Engineer: The target is a nucleotidyltransferase domain protein from Campylobacter.

Target sequence: MPTKDEILNFLRELKPELESFGIYKVGLFGSYAKGRANIASDIDVAIESSKQTIARLGGGMRAFIYLDELRGRIANKFKISVDLCDTASMSDKKKLKLLEGAIYV

Starting minibinder: SKALLKELGKVLKEADVEDLPNFKKQLRAVIRKLGPNGKEIARKWMRKNADEFNNAWLENFKKKYGYTKDGFEDYQHLIYDAFWKVFYSPDDDD

Here is the predicted structure of the unmutated complex.
Amino acid sequence: MPTKDEILNFLRELKPELESFGIYKVGLFGSYAKGRANIASDIDVAIESSKQTIARLGGGMRAFIYLDELRGRIANKFKISVDLCDTASMSDKKKLKLLEGAIYV
Amino acid sequence: SKALLKELGKVLKEADVEDLPNFKKQLRAVIRKLGPNGKEIARKWMRKNADEFNNAWLENFKKKYGYTKDGFEDYQHLIYDAFWKVFYSPDDDD
């Protein structure tokens, strides 16, 4: 199992690329962020897209595909399933509940 | 199946941002018909055809609203959010 710090270091490596597409918030949440992960746990990653993300990636379909490919890159790095969550459309209540204990890089 | 992928393509091209609940319902229905791996099959096929769908949305937007850059970006963002909810969220939490 990867450590919390190993995951966070990889997210830091990805962050300049994500910032080039208008994604300024990248973080780890869930069991890995809380130190409660087991061998069955997914890596839970949060990002927050923007209108710039859609524009810079060449449209809504391409933005969706890019983030799905990003999820795959993280999963391949650690050989663990990744749940990538875009918080852009989440209500404040859902953010508080889901992202409790999140660590942003 | 090719027939289900053609149905998926029709649903995607006919996305209506003024009725996003219906768009999401139709998209979920086609993905369900694709079977237990339906989301992965749909994502792979959408990746292969991404330019076709983006072009269809641009033409639909121009026809319905007239082109403005900010308006089209809002339109695309609404469709993008619907995709996210279908592929990565449980059935409707809003």

Analyst: All structures and binding effects here are model predictions, so experiments might show something different.

Engineer: In the first trial, does changing binder aspartate 51 to asparagine weaken or strengthen the grip? Asp51 forms a salt bridge with target Arg62.

Analyst: Neither, the predicted grip is essentially unchanged. Asn51 hydrogen-bonds to Arg62, which may compensate for the lost charge pairing. The starting design remains the parent, the best so far, on which each trial builds.

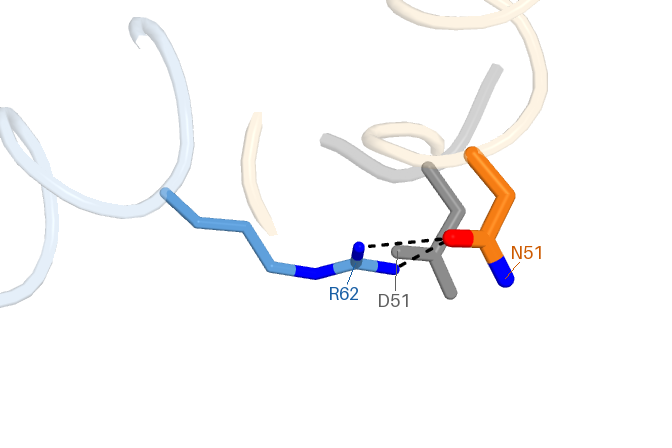
Binder aspartate 51 to asparagine beside target Arg62, with the old side chain gray, the new one orange and target residues blue. Dashes in these pictures mark polar contacts in a single prediction; only those that persist from model to model count as bonds in the text.

Engineer: Binder Asp74 pairs with target Lys51. Predict the consequence of aspartate 74 to tyrosine for target engagement.

Analyst: Probably weaker engagement, so the parent stays. Tyr74 finds no lasting partner, and binder Tyr80 loses contact with target Ser49. Giving up the salt bridge for nothing in return is the likely cost.

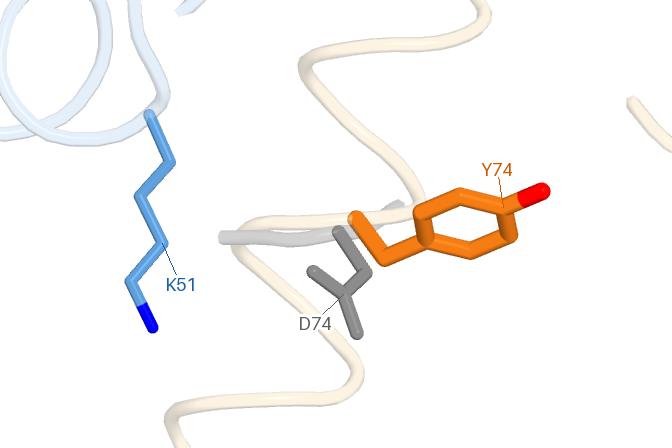
Binder aspartate 74 to tyrosine, with target Lys51.

Engineer: Binder Arg43 lies against target Phe64 and salt-bridges Asp68, near the like-charged Arg71. Binder His77 touches target Ile54. Is the variant with arginine 43 to aspartate and histidine 77 to leucine a poorer binder than the parent?

Analyst: Yes, it is predicted to be poorer, and neither replacement is kept. Leu77 touches target Lys51 and Ile54, but Asp43 puts a negative charge beside Asp68, and binder Met46 loses target Phe64. Turning attraction into repulsion plausibly hurts, though the two effects aren't separated.

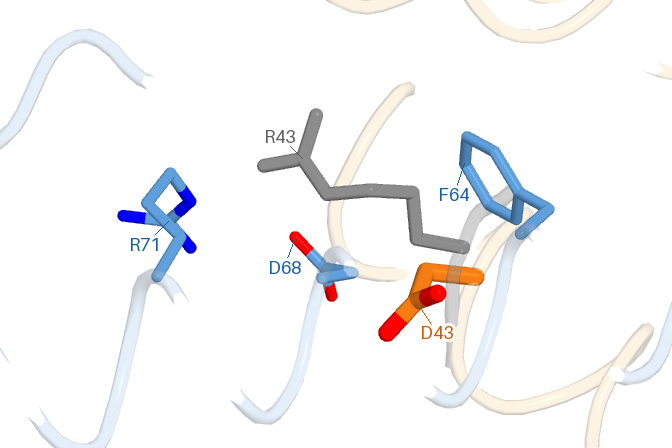
Binder arginine 43 to aspartate, with target Phe64, Asp68 and Arg71.

Engineer: Binder Arg47 rests on target Ile65 and forms salt bridges with Asp68 and Glu69. Does arginine 47 to tyrosine sacrifice binding strength?

Analyst: Yes, predicted strength is sacrificed, so Arg47 stays. Tyrosine keeps the Ile65 contact but loses the salt bridges, suggesting that this acidic stretch of target helix prefers a positive partner.

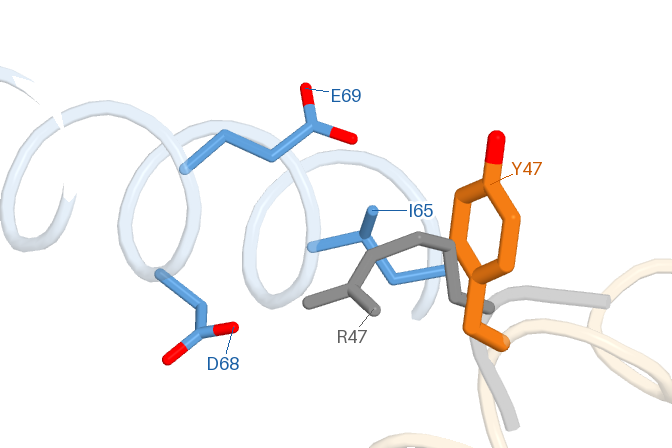
Binder arginine 47 to tyrosine, with target Ile65, Asp68 and Glu69.

Engineer: Binder Trp84 spreads over target Phe64, Leu67, Leu84, Cys85 and Asp86. How does tryptophan 84 to glutamine fare compared with the parent?

Analyst: About equally in the predictions, and the parent stands. Gln84 retains only Asp86, and binder Tyr80 loses target Ser49. The contacts don't explain why shedding so much packing is tolerated.

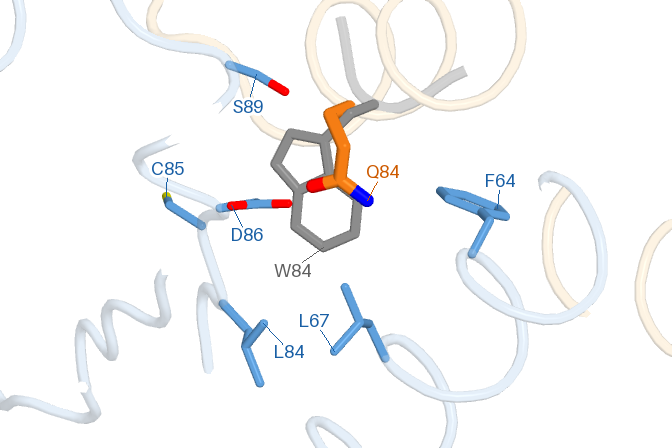
Binder tryptophan 84 to glutamine, with target Phe64, Leu67, Leu84, Cys85, Asp86 and Ser89.

Engineer: Binder Glu73 touches target Ala55. What would you expect glutamate 73 to leucine to do to binding?

Analyst: I expect it to strengthen binding greatly, and this variant becomes the parent. Leu73 nestles against Lys51, Ile54 and Ala55 on a target helix. Binder His77 gains a hydrogen bond to target Ser49 and contact with Ser50, while binder Tyr88 reaches target Arg71. Leucine probably suits the patch because isoleucine, alanine and the hydrocarbon stem of lysine offer a greasy surface, where burying a charge is costly.

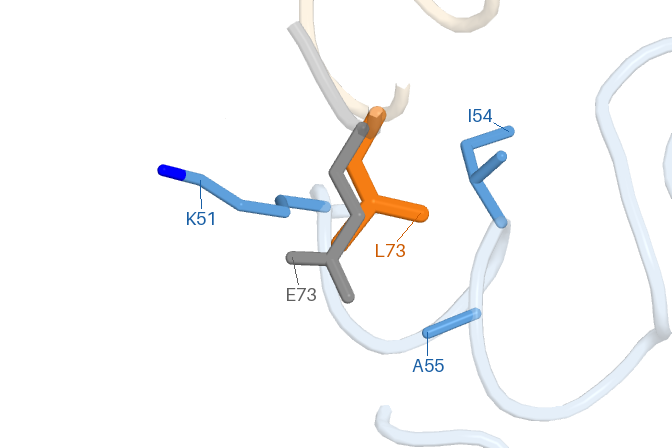
Binder glutamate 73 to leucine, with target Lys51, Ile54 and Ala55.

Engineer: Binder Asp70 only grazes target Lys51, while binder Phe83 sits against target Met61 and Phe64. Do aspartate 70 to glutamine and phenylalanine 83 to tyrosine together weaken or strengthen the grip?

Analyst: They weaken the predicted grip sharply, and both are dropped. Gln70 still only grazes Lys51. Tyr83 keeps its packing and hydrogen-bonds to the target backbone at Gly60 and Met61, but binder Ala50, Leu73 and Tyr80 lose packing with target Arg62, Lys51 and Asp86, respectively. Fitting in the hydroxyl may disturb the interface, although either replacement could be responsible.

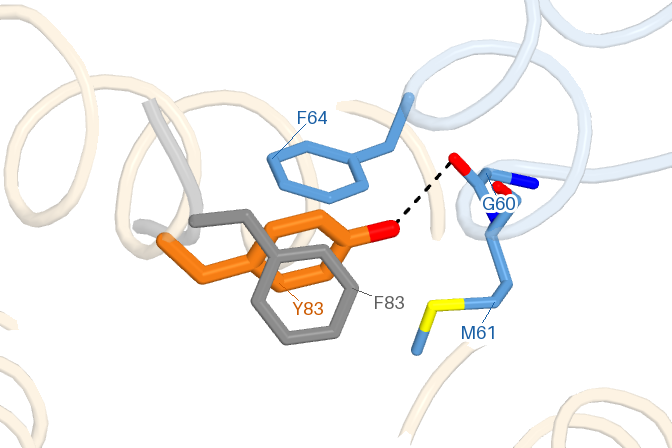
Binder phenylalanine 83 to tyrosine, with target Gly60, Met61 and Phe64.

Engineer: Binder Lys85 hydrogen-bonds to target Ser89. Predict what lysine 85 to serine means for engagement.

Analyst: Probably no change, so the parent stays. Ser85 has no stable contact, and binder Tyr88 loses its packing against target Asp68. The hydrogen bond to that target loop seems dispensable, perhaps because water can stand in.

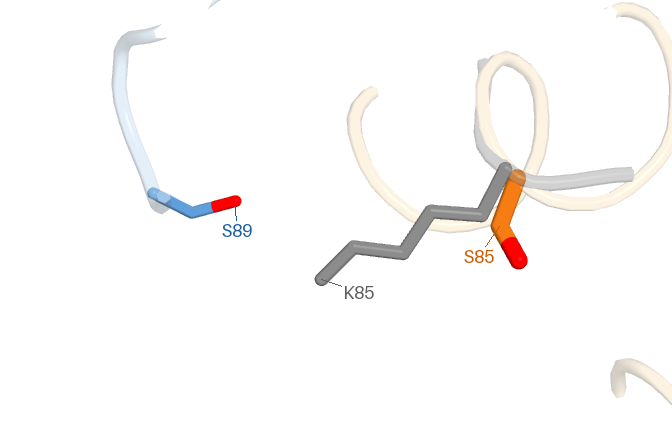
Binder lysine 85 to serine, with target Ser89.

Engineer: Binder His77 hydrogen-bonds to target Ser49 and touches Ser50 and Ile54. Is the histidine 77 to tyrosine variant a poorer binder than the parent?

Analyst: No, it is modelled as equivalent, and His77 stays. Tyrosine preserves those contacts, adding target Lys51 and a hydrogen bond to the Ser49 backbone, while binder Gln76 loses target Ile54. Either polar ring appears able to do the job.

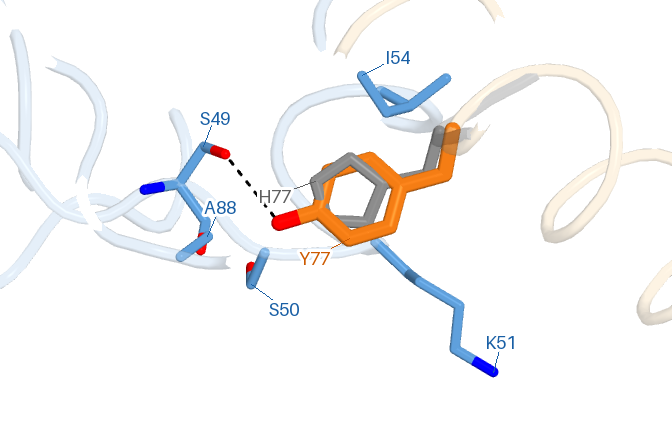
Binder histidine 77 to tyrosine, with target Ser49, Ser50, Lys51, Ile54 and Ala88.

Engineer: Binder Tyr80 contacts target Ser49, Ile54, Gly60, Ala63, Phe64 and Leu67, and hydrogen-bonds to Asp86. Does tyrosine 80 to leucine sacrifice strength?

Analyst: No, computed strength is preserved, though the parent is unchanged. Leu80 keeps Ile54, Ala63, Phe64 and Leu67, and binder Trp57 picks up target Gly60. Covering that nonpolar surface probably matters more than the hydrogen bond.

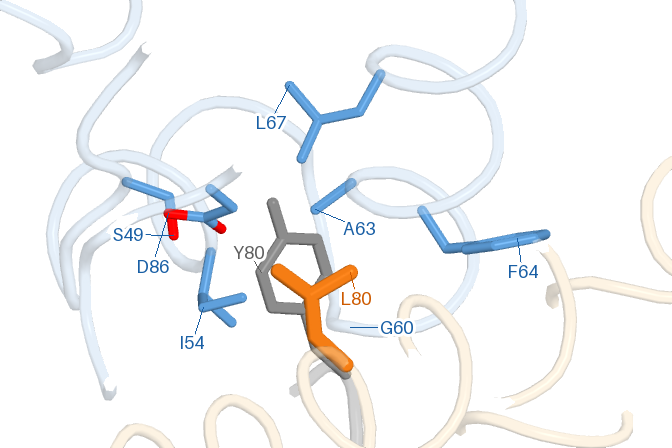
Binder tyrosine 80 to leucine, with target Ser49, Ile54, Gly60, Ala63, Phe64, Leu67 and Asp86.

Engineer: In the parent, binder Arg47 touches target Ile65 and pairs with Glu69, and binder Leu73 covers target Lys51, Ile54 and Ala55. How does arginine 47 to valine with leucine 73 to aspartate fare?

Analyst: It is predicted to fare far worse and is set aside. Val47 keeps Ile65 without the salt bridge, Asp73 merely brushes Ala55, and binder His77 loses target Ser49 and Ser50. Lost charge pairing and lost hydrophobic cover may both contribute, in line with the earlier single replacements.

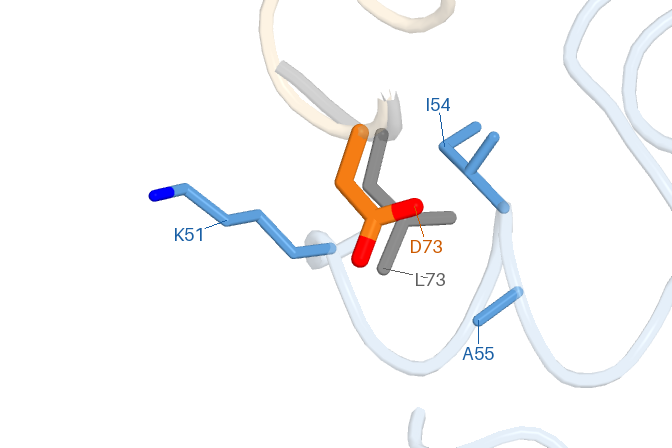
Binder leucine 73 to aspartate, with target Lys51, Ile54 and Ala55.

Engineer: What would you expect from arginine 32 to lysine with leucine 73 to lysine? Binder Arg32 has no regular target partner, and Leu73 occupies that same helical patch.

Analyst: I expect much weaker binding, so the parent stays. Neither lysine holds on to the target, and the binder shifts position. Binder Trp84 gains a hydrogen bond to target Asp86, among other new contacts, but binder Asp74 loses its salt bridge to target Lys51. Losing leucine is the likelier cause, since position 32 makes no lasting contact, but this trial doesn't isolate it.

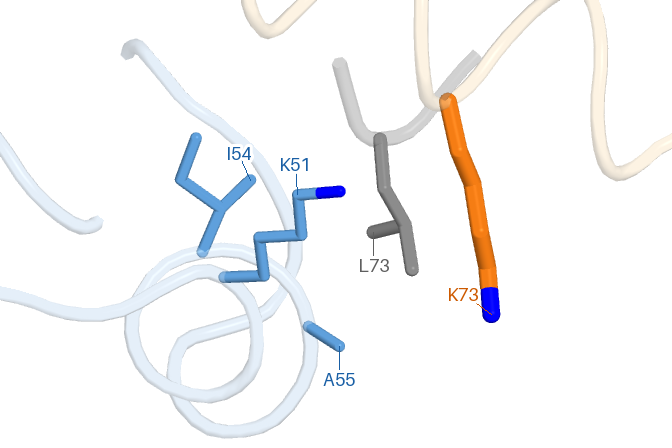
Binder leucine 73 to lysine, with target Lys51, Ile54 and Ala55.

Engineer: Binder Gln76 touches target Ile54 and hydrogen-bonds to the Gly60 backbone. Does glutamine 76 to isoleucine weaken or strengthen the grip?

Analyst: Neither, the modelled grip is about the same, and Gln76 stays. Isoleucine keeps Ile54 but gives up the hydrogen bond. Elsewhere binder His77 gains target Lys51, while binder Arg43, Ala50 and Tyr80 lose some packing. A greasier contact may just offset the losses.

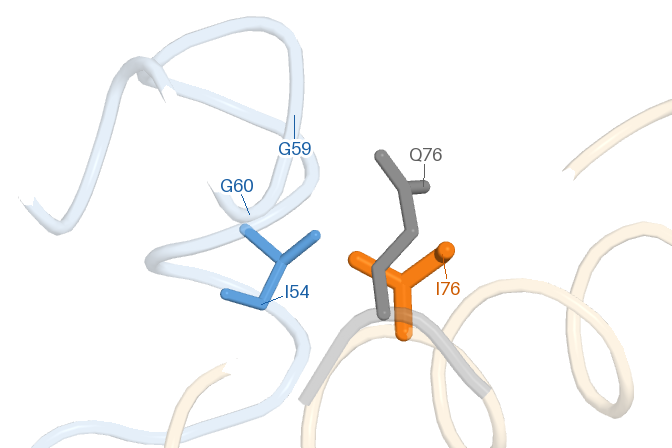
Binder glutamine 76 to isoleucine, with target Ile54, Gly59 and Gly60.

Engineer: The binder's own Ser89 lies in a loop, without a persistent target contact. Predict the consequence of serine 89 to aspartate.

Analyst: Probably no change in engagement, so it isn't carried forward. Asp89 forms a salt bridge with target Lys94, while binder Tyr88 loses packing against target Asp68. A charge pair from a potentially mobile loop may be worth little.

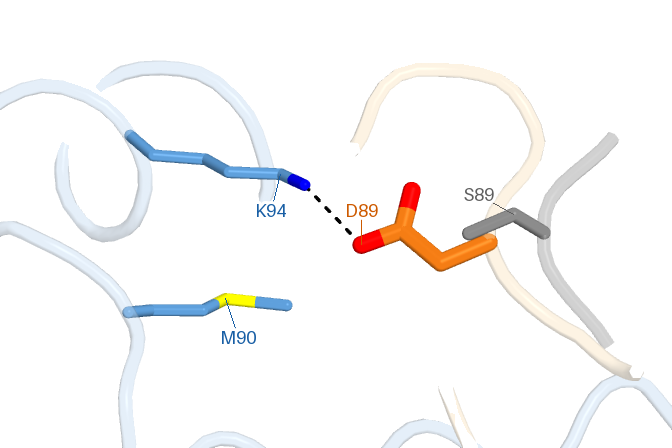
Binder serine 89 to aspartate, with target Met90 and Lys94.

Engineer: Is the glutamine 76 to methionine variant a poorer binder than the parent, whose Gln76 meets target Ile54 and the Gly60 backbone?

Analyst: No, it is predicted to be better, and it becomes the parent. Met76 lies against target Ile54 and Gly59. Binder Asn54 gains a hydrogen bond to the target's Met61 backbone, though binder Ala50 loses target Arg62. Since isoleucine brings no gain, the benefit probably depends on methionine's longer, flexible chain reaching the glycine loop.

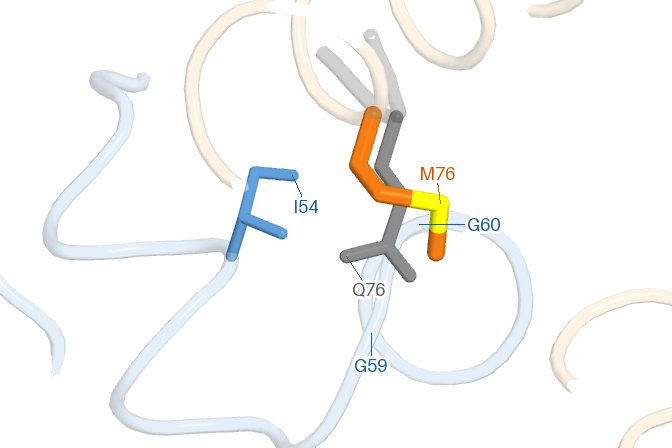
Binder glutamine 76 to methionine, with target Ile54, Gly59 and Gly60.

Engineer: Binder Arg43 touches target Phe64 and pairs with Asp68 near Arg71, and binder Phe83 contacts target Met61 and Phe64. Does combining arginine 43 to lysine with phenylalanine 83 to threonine sacrifice strength?

Analyst: No, predicted strength improves greatly, and both are kept. Lys43 retains arginine's contacts and adds packing against Asp68. Thr83 touches only Phe64, while binder Leu12 now reaches target Met61, and binder Asn54 meets target Gly59 and hydrogen-bonds to the Gly60 backbone. Binder Trp84 and Tyr88 lose some packing. A smaller residue at 83 may let the target settle closer, but neither replacement can be credited alone.

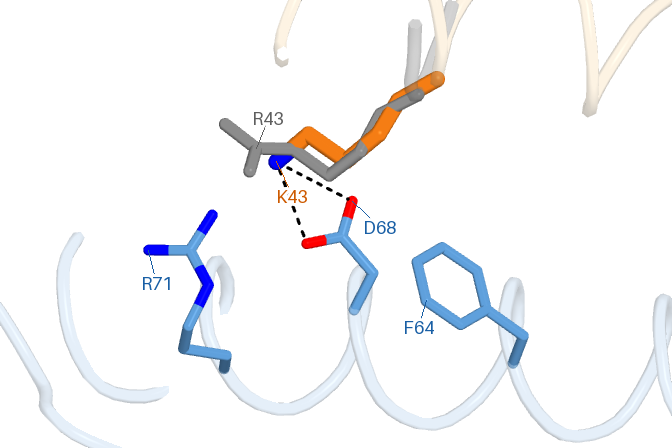
Binder arginine 43 to lysine, with target Phe64, Asp68 and Arg71.

Engineer: Which design ranks best overall?

Analyst: That variant, which is predicted to bind far better than the start, with a confidently modelled interface. It carries glutamate 73 to leucine, glutamine 76 to methionine, arginine 43 to lysine and phenylalanine 83 to threonine.

Final sequence: SKALLKELGKVLKEADVEDLPNFKKQLRAVIRKLGPNGKEIAKKWMRKNADEFNNAWLENFKKKYGYTKDGFLDYMHLIYDATWKVFYSPDDDD

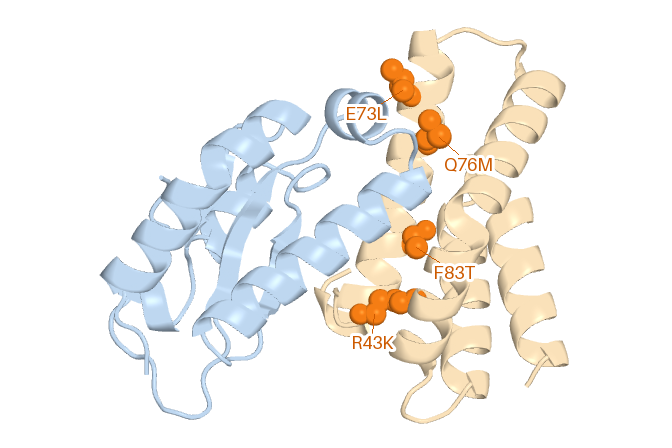
The whole final complex, with the target pale blue, the binder pale orange and side chains that differ from the start as orange spheres.

Engineer: What does this target want from a binder?

Analyst: The predictions favor hydrophobic cover from the binder's third and fourth helices around target Ile54, Met61 and Phe64. The clearest preferences are leucine at binder position 73 and a long, flexible nonpolar chain at 76. Around that core, they favor positive residues at binder 43 and 47, facing target Asp68 and Glu69, and aspartate at 74, facing target Lys51. Threonine at 83 is favored in combination with lysine at 43.

Binder position 77 accepts histidine or tyrosine, 80 tyrosine or leucine, and 84 tryptophan or glutamine, while polar contacts from 85 and 89 seem optional. The predictions argue against a charge at 73 and tyrosine at 47 or 74. Aspartate at 43 and tyrosine at 83 also look worth avoiding, though that evidence comes only from paired replacements.